# Nanobody variants against a helical site on a cytoplasmic protein

An isoleucine on a helix of the target, a cytoplasmic protein, sits among aromatic and aliphatic side chains of the starting nanobody. The surrounding site mixes nonpolar surface with charged residues.

Target sequence: MKTPLNMLHDIVAQISEGTTLLEMIYINTEEMNEETDCALTCIIRSFDKTSEIAYAYIEELAKNEKAAPSHRRKYN

Starting nanobody: EVQLVESGGGLVQPGGSLRLSCAASGFNFDIYAMYWVRQAPGKGLEWVAVISRATNTTYYVDSVKGRFTISRDNAKKSLYLQMNSLRAEDTAVYYCARIDLDSRGPDRAAAGLGYRGQGTLVTVSS

Here is the predicted structure of the unmutated complex.
């Protein structure tokens, strides 16, 4: 069963693959009108923002795991 | 203040190997896809290899598949290119690069990969 942290890593992985392919299309297209250029850069920026949000949540979940009680409970 | 510094180039015989390194600073390296691009004498920039942001998925131009391996070490903020079975046509200045969405120019590879270092020369010659 996947944890929330593992699920976020999977989401970021999928976005990363798509974003990298979009970047490769962008840099390999020799002729591109301004409208298409702006559209591609806007899409890439949108995916970058989504990844940034996901990374921030990954960090927060990781901190919560590290902030879990360090003392042991012997008797509840 | 993005800085990329390539190293490891040199003269090598055909069939030889080289390992290029790139030290990155001034940006959050971990969240960017990183590229190796090259420029042969008298030619434009050609992308060679890319490594994705989070998954370390790699892509290569067909001419180097099976011979070159891109890798990254996010802890050291470093990018690498292992080049094996080198050929004369691999002779070029090699650049470590990152996408620059704000850059514009007539050469899409040059404009789109606007953050590049000084380059490191690889010469493959008998």
């Amino acid at each position: 069963m996947k944890t929330p942290l593992n699920m976020l890593h999977d989401i970021v992985a999928q976005i990363s693959e798509g974003t990298t392919l979009l970047e490769m299309i962008y840099i390999n297209t020799e002729e591109m009108n301004e409208e298409t250029d702006c559209a591609l850069t806007c899409i890439i920026r949108s995916f970058d923002k989504t990844s940034e949000i996901a990374y921030a949540y990954i960090e927060e979940l990781a901190k919560n795991e590290k902030a879990a009680p360090s003392h042991r409970r012997k008797y509840n | 203040e993005v800085q990329l510094v390539e190293s490891g180039g040199g003269l090598v015989q055909p069939g030889g190997s080289l390992r290029l390194s790139c030290a990155a600073s001034g940006f959050n390296f971990d969240i960017y896809a990183m590229y190796w691009v090259r420029q042969a004498p008298g030619k434009g920039l050609e992308w060679v290899a890319v490594i994705s942001r989070a998954t370390n998925t790699t892509y290569y131009v067909d001419s180097v598949k099976g011979r070159f391996t891109i890798s990254r070490d996010n802890a050291k903020k470093s990018l690498y290119l292992q080049m094996n079975s080198l050929r004369a046509e691999d002779t070029a200045v090699y650049y470590c690069a990152r996408i620059d969405l704000d850059s514009r120019g007539p050469d899409r590879a040059a404009a789109g990969l606007g953050y590049r270092g000084q380059g490191t020369l690889v010469t493959v010659s008998s």

All structures and outcomes here are computed predictions, plausible but unverified by experiment. Numbering runs sequentially along each chain and follows no antibody scheme.

The isoleucine is target I27, initially met by binder Y35, W47, R108 and L113. The binder's CDR1 loop reaches target Y55, CDR2 lies along the helix from A13 to M24, and CDR3 extends to D37 and R45. Each trial modifies the current lead, the best design so far, and is compared with it.

## Trial 1: I31->W + G112->I

I31->W + G112->I is evaluated for its effect on binding, and the predicted call is favorable. In CDR1, I31 meets only target Y55, whereas tryptophan also covers A56 and E59. In CDR3, glycine only grazes target Y26 and I27, while isoleucine rests against both and against E23. Each swap plausibly buries more surface, though their contributions cannot be separated. Both are carried forward.

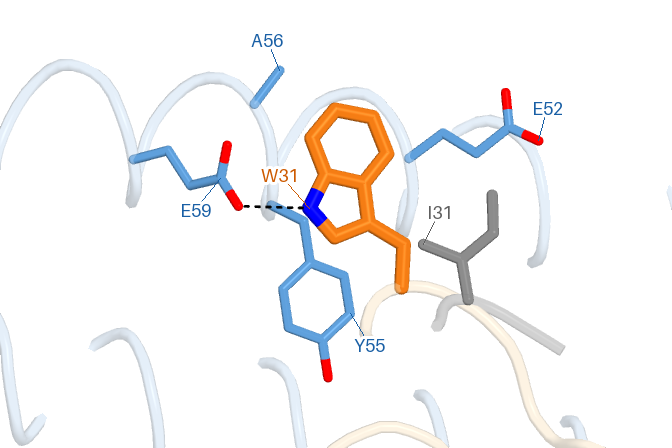
I31->W beside target E52, Y55, A56 and E59, with the old side chain gray, the new one orange and target residues blue. The close-ups each come from a single predicted structure, whose polar contacts are dashed; the description keeps to bonds found in a majority of the models.

## Trial 2: Y59->R + I112->L

The Y59->R + I112->L variant has modelled binding on par with that of the current lead. In CDR2, arginine keeps little of the tyrosine's contact with target L21. Leucine at binder position 112 retains target E23, Y26 and I27 and adds I44. The swaps may offset each other, or both may matter little. Neither is kept.

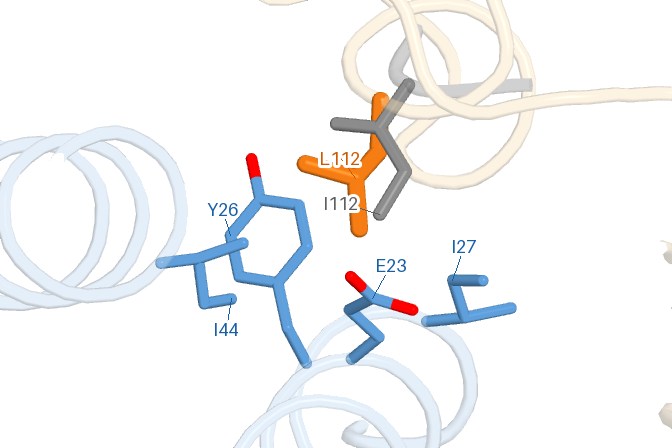
I112->L with target E23, Y26, I27 and I44.

## Trial 3: R53->L

What R53->L produces in the prediction is essentially unaltered binding. This CDR2 arginine lies against target S16 and Y55 and forms a salt bridge with D48. Leucine preserves the S16 and Y55 contacts without the charge, suggesting that the salt bridge brings little net benefit. The current lead stands.

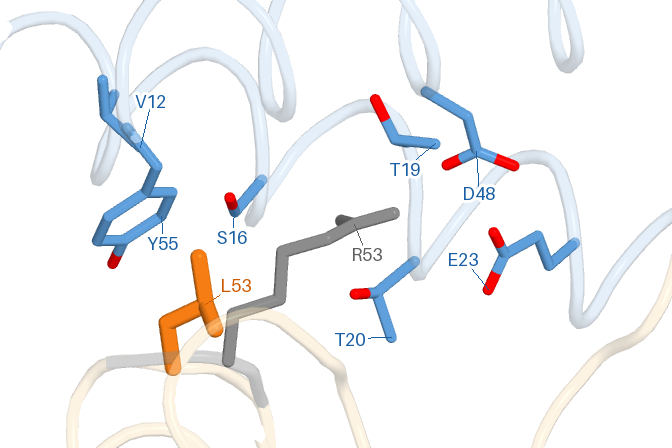
R53->L among target residues including S16, D48 and Y55.

## Trial 4: L113->H

Relative to the current lead, L113->H is predicted to bind worse. The CDR3 leucine sits against target I27, while the more polar histidine finds no stable partner. Binder I112 also loses target Y26. Binder W47 gains contacts with target I27 and N28, but these apparently do not replace the nonpolar cover from CDR3. Leucine stays.

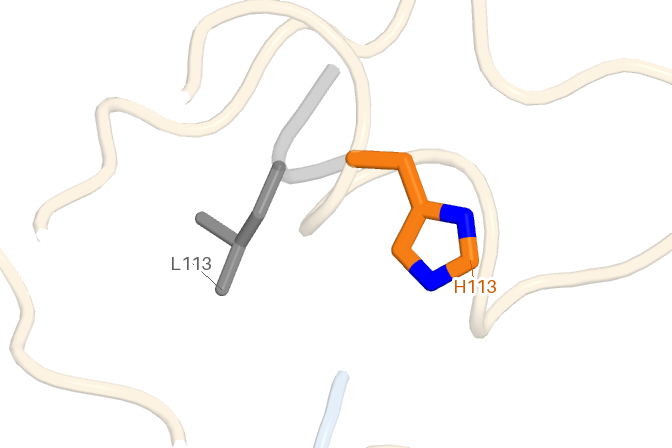
L113->H, with the old binder laid onto the new pose.

## Trial 5: L113->F

The computed effect of L113->F on binding is an improvement. Phenylalanine meets target I27 just as leucine does, and its broad nonpolar ring may fit there more snugly. Elsewhere, hydrogen bonds form from binder W47 to target N28 and from the binder A54 backbone to target S16, while that between binder Y32 and target E52 disappears. F113 joins the current lead.

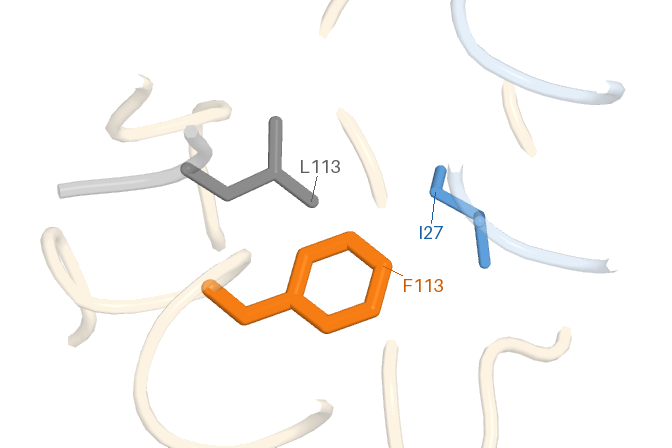
L113->F next to target I27.

## Trial 6: Y32->R + Y35->H

Against the current lead, the Y32->R + Y35->H variant ties on predicted affinity. Both swaps lie in CDR1. Y32 only brushes target E52, whereas arginine forms a salt bridge with target D48. Histidine keeps the hydrogen bond that Y35 makes to target E23 but gives up its contact with I27. A polar gain may balance a nonpolar loss, and the pair is not retained.

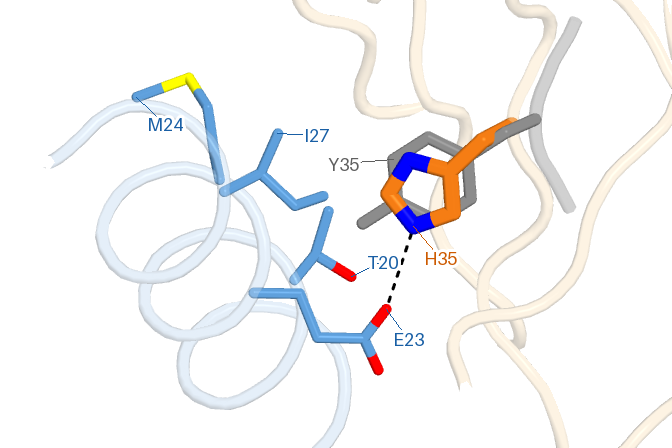
Y35->H with target T20, E23, M24 and I27.

## Trial 7: W31->M + F113->L

For W31->M + F113->L, the predicted effect on binding is unfavorable. Methionine still touches target E52 and Y55, and leucine still touches I27, but binder I99 and R108 lose contacts with target I27. Reversing the swap of trial 5 could account for the decline by itself, so the effect of methionine remains uncertain. W31 and F113 stay.

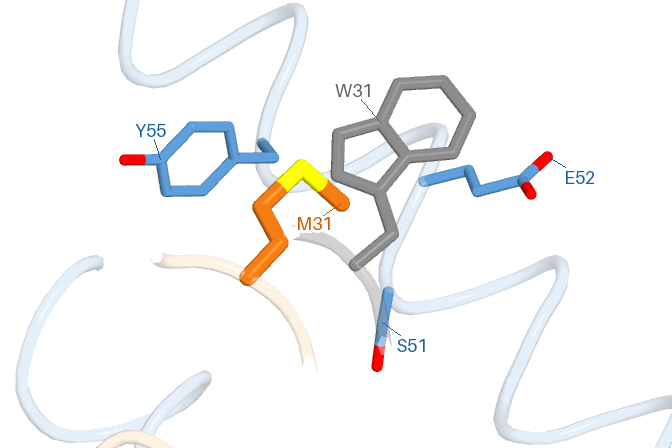
W31->M near target S51, E52 and Y55.

## Trial 8: R53->A + D102->P

The R53->A + D102->P variant shows stronger modelled binding than the current lead. Alanine gives up the arginine's hydrogen bond to target Y55 and only skims that residue and S16. In CDR3, proline replaces the aspartate's salt bridge to target R45 with simple packing. New hydrogen bonds link binder Y32 to target E52 and binder S103 to target Y26.

The direct contacts do not explain the gain. The loops may settle better, but neither swap can be credited alone. Both are carried forward.

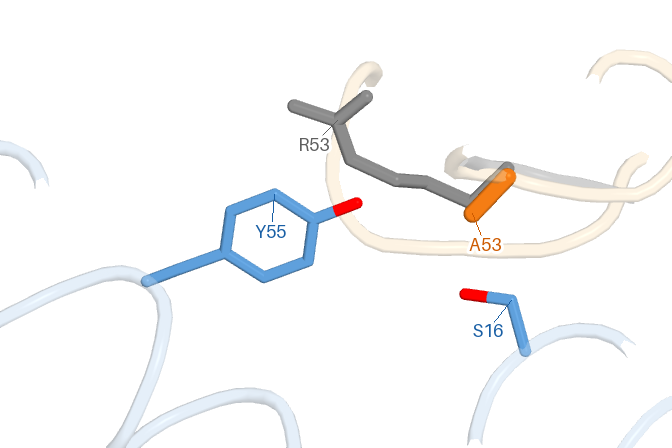
R53->A with target S16 and Y55.

## Trial 9: I112->Y + F113->L

I112->Y + F113->L produces far weaker predicted binding. I112 spans target Y26 and I27, whereas tyrosine reaches only I27, and leucine at 113 loses the phenylalanine's hold on I27. Binder I99, P102 and S103 also shed contacts. Since leucine does reach I27 in earlier variants, the bulky tyrosine may be displacing CDR3, although it is not tested alone. The current lead is unchanged.

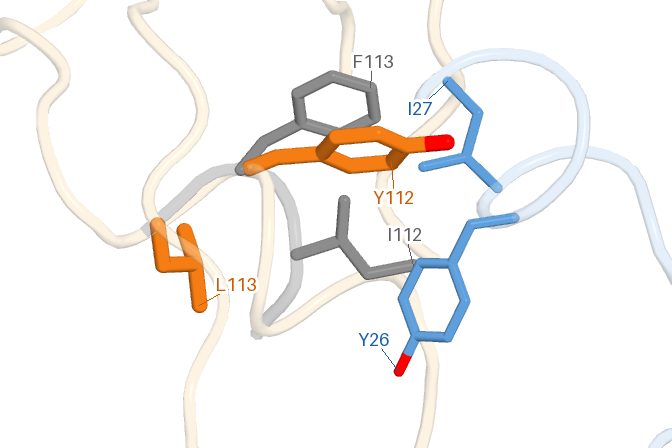
I112->Y + F113->L beside target Y26 and I27.

## Trial 10: S52->L

Relative to the current lead, S52->L is expected to bind far worse. This CDR2 serine hydrogen-bonds to target E17. Leucine lies against E17 and T20 but offers no hydroxyl, and binder T57 loses its own bond to E17. The likely cost is crowding a carboxylate with nonpolar atoms while removing its polar partners. Serine stays.

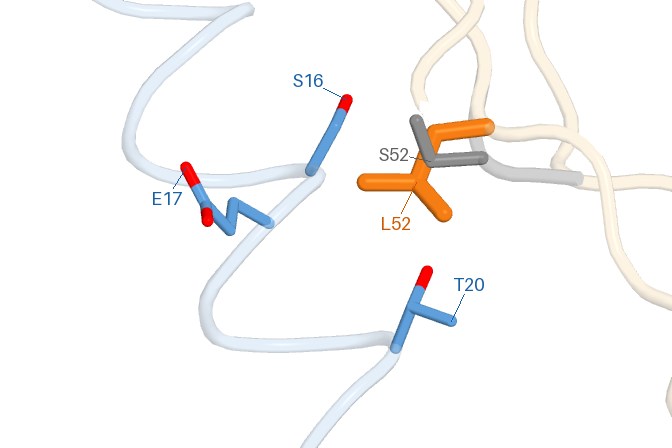
S52->L with target S16, E17 and T20.

## Trial 11: S52->L + Y59->W

The computed effect of S52->L + Y59->W on binding is a reduction. Tryptophan retains the tyrosine's contacts with target T20, L21 and M24 and adds E17, while leucine touches S16, E17 and T20. The serine's hydrogen bond to E17 is again lost, this time along with that of binder T55. Extra contact appears to be a poor substitute for these bonds, and neither swap is kept.

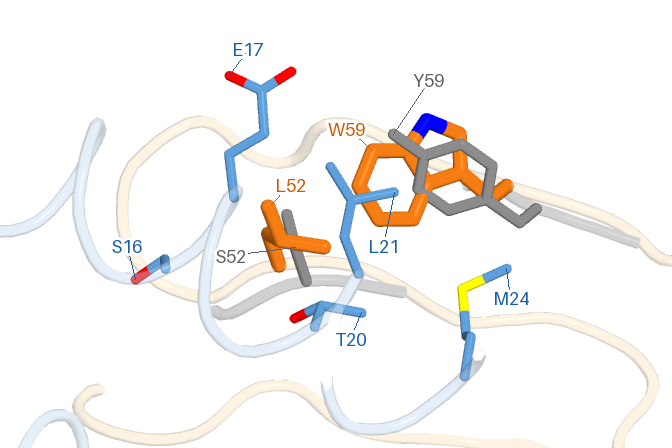
S52->L + Y59->W along target S16, E17, T20, L21 and M24.

## Trial 12: W31->Y + S103->T

Against the current lead, the W31->Y + S103->T variant loses on predicted affinity. Tryptophan spans target E52, Y55 and E59, but the smaller tyrosine ring meets only Y55. In CDR3, threonine lacks the serine's hydrogen bond to target Y26 and makes only glancing contact with R45. Either loss could contribute, and both swaps are set aside.

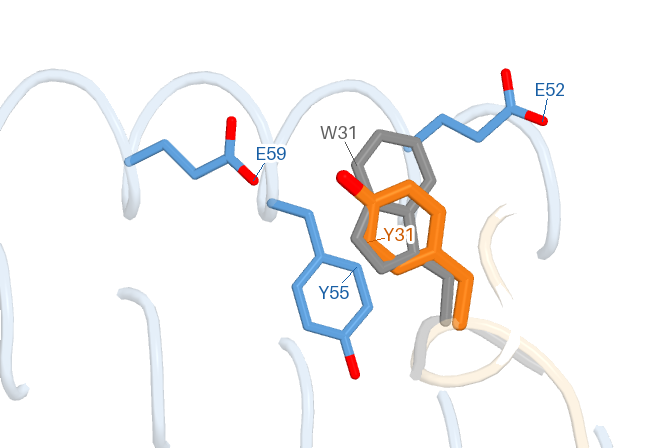
W31->Y beside target E52, Y55 and E59.

## Trial 13: T55->S + T57->G

T55->S + T57->G is assessed for binding, and the predicted call is unfavorable. Both CDR2 threonines touch and hydrogen-bond to target E17, and T55 also meets target A13. Neither replacement holds a lasting contact. Binder N56 picks up target A13, apparently too little to make up for the loss around E17. The threonines stay.

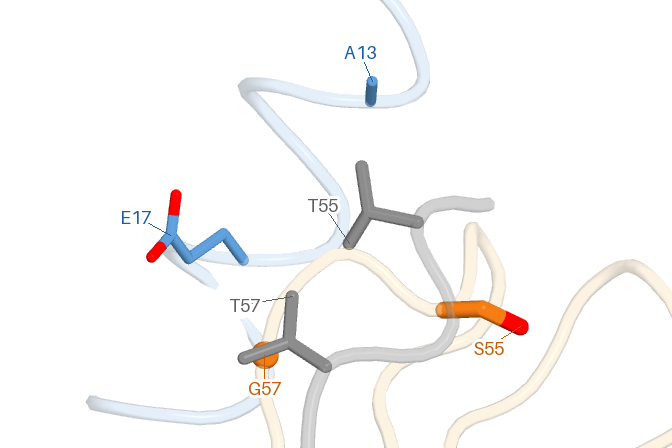
T55->S + T57->G with target A13 and E17.

## Trial 14: R108->M

The R108->M variant has weaker modelled binding than the current lead. This CDR3 arginine hydrogen-bonds to the backbone of target Y26, I27 and T29, where a helix gives way to a loop. Carbonyls at a helix end suit a positively charged donor. Methionine cannot fill that role and makes no persistent contact, which probably explains the result. R108 is retained.

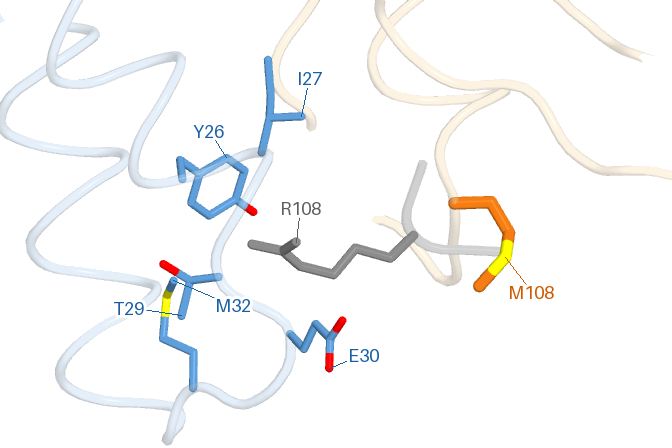
R108->M near target Y26, I27, T29, E30 and M32.

## Trial 15: A33->K

What A33->K produces is far weaker predicted binding. The CDR1 alanine scarcely reaches target T20 and E23. Lysine contacts both, forming a salt bridge to E23 and a hydrogen bond to T19, yet binder T55 and T57 lose their bonds to target E17. The long side chain may wedge into a tight space and shift CDR2. Alanine stays.

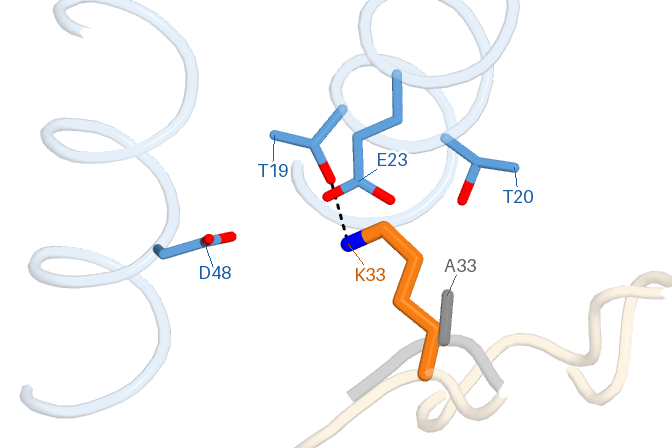
A33->K with target T19, T20, E23 and D48.

## Trial 16: P102->S

Relative to the current lead, P102->S is predicted to bind better. Proline rests against target R45, whereas serine has no consistent target partner. Nearby, binder R104 gains a salt bridge with target D37, while binder S103 loses its bond to target Y26. The benefit is probably indirect, with a less constrained CDR3 letting R104 reach the aspartate. The swap is kept.

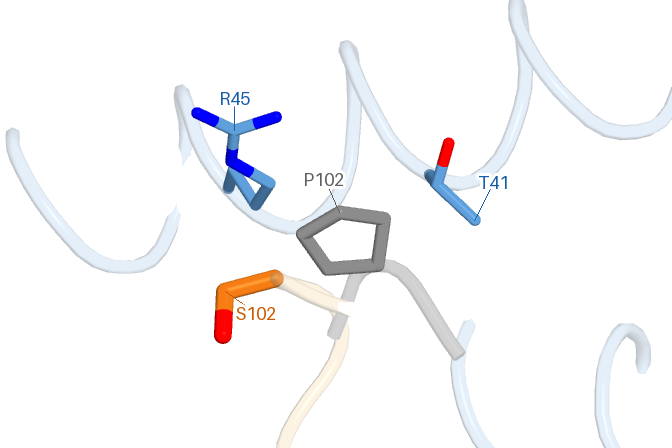
P102->S near target T41 and R45.

## The combined swaps: I31->W + R53->A + D102->S + G112->I + L113->F

The variant from trial 16 ranks highest in the series. Its predicted binding is far better than that of the start, and its interface is modelled with confidence.

Final nanobody: EVQLVESGGGLVQPGGSLRLSCAASGFNFDWYAMYWVRQAPGKGLEWVAVISAATNTTYYVDSVKGRFTISRDNAKKSLYLQMNSLRAEDTAVYYCARIDLSSRGPDRAAAIFGYRGQGTLVTVSS

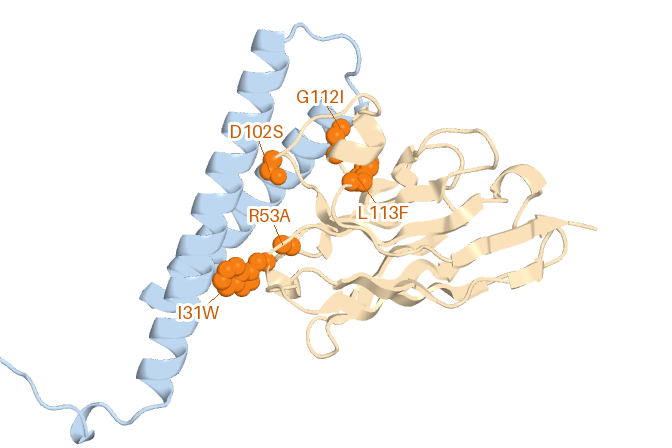
The whole final complex, with the target pale blue, the binder pale orange and side chains that differ from the start as orange spheres.

## What this target wants from a binder

Around target Y26 and I27, the predictions favor nonpolar cover: isoleucine at binder position 112, with leucine apparently tolerated, and phenylalanine at 113. Arginine at 108 supplies donors for the adjoining target backbone. Tryptophan at 31 gives the broadest reach around target Y55, although it is only ever changed alongside another swap. Binder W47, V50 and Y59 cover the target's T20 to M24 stretch.

At target E17, the predictions favor compact hydroxyl side chains, namely binder S52, T55 and T57, together with a small residue at 33. Binder positions 53 and 102 appear not to need a charge, and the best design carries alanine and serine there.

The predictions disfavor leucine at 52, lysine at 33, methionine at 108, histidine at 113, trimming both 55 and 57, and probably tyrosine at 112. Added contacts, even a salt bridge, are not expected to help when they cost the hydrogen bonds to target E17.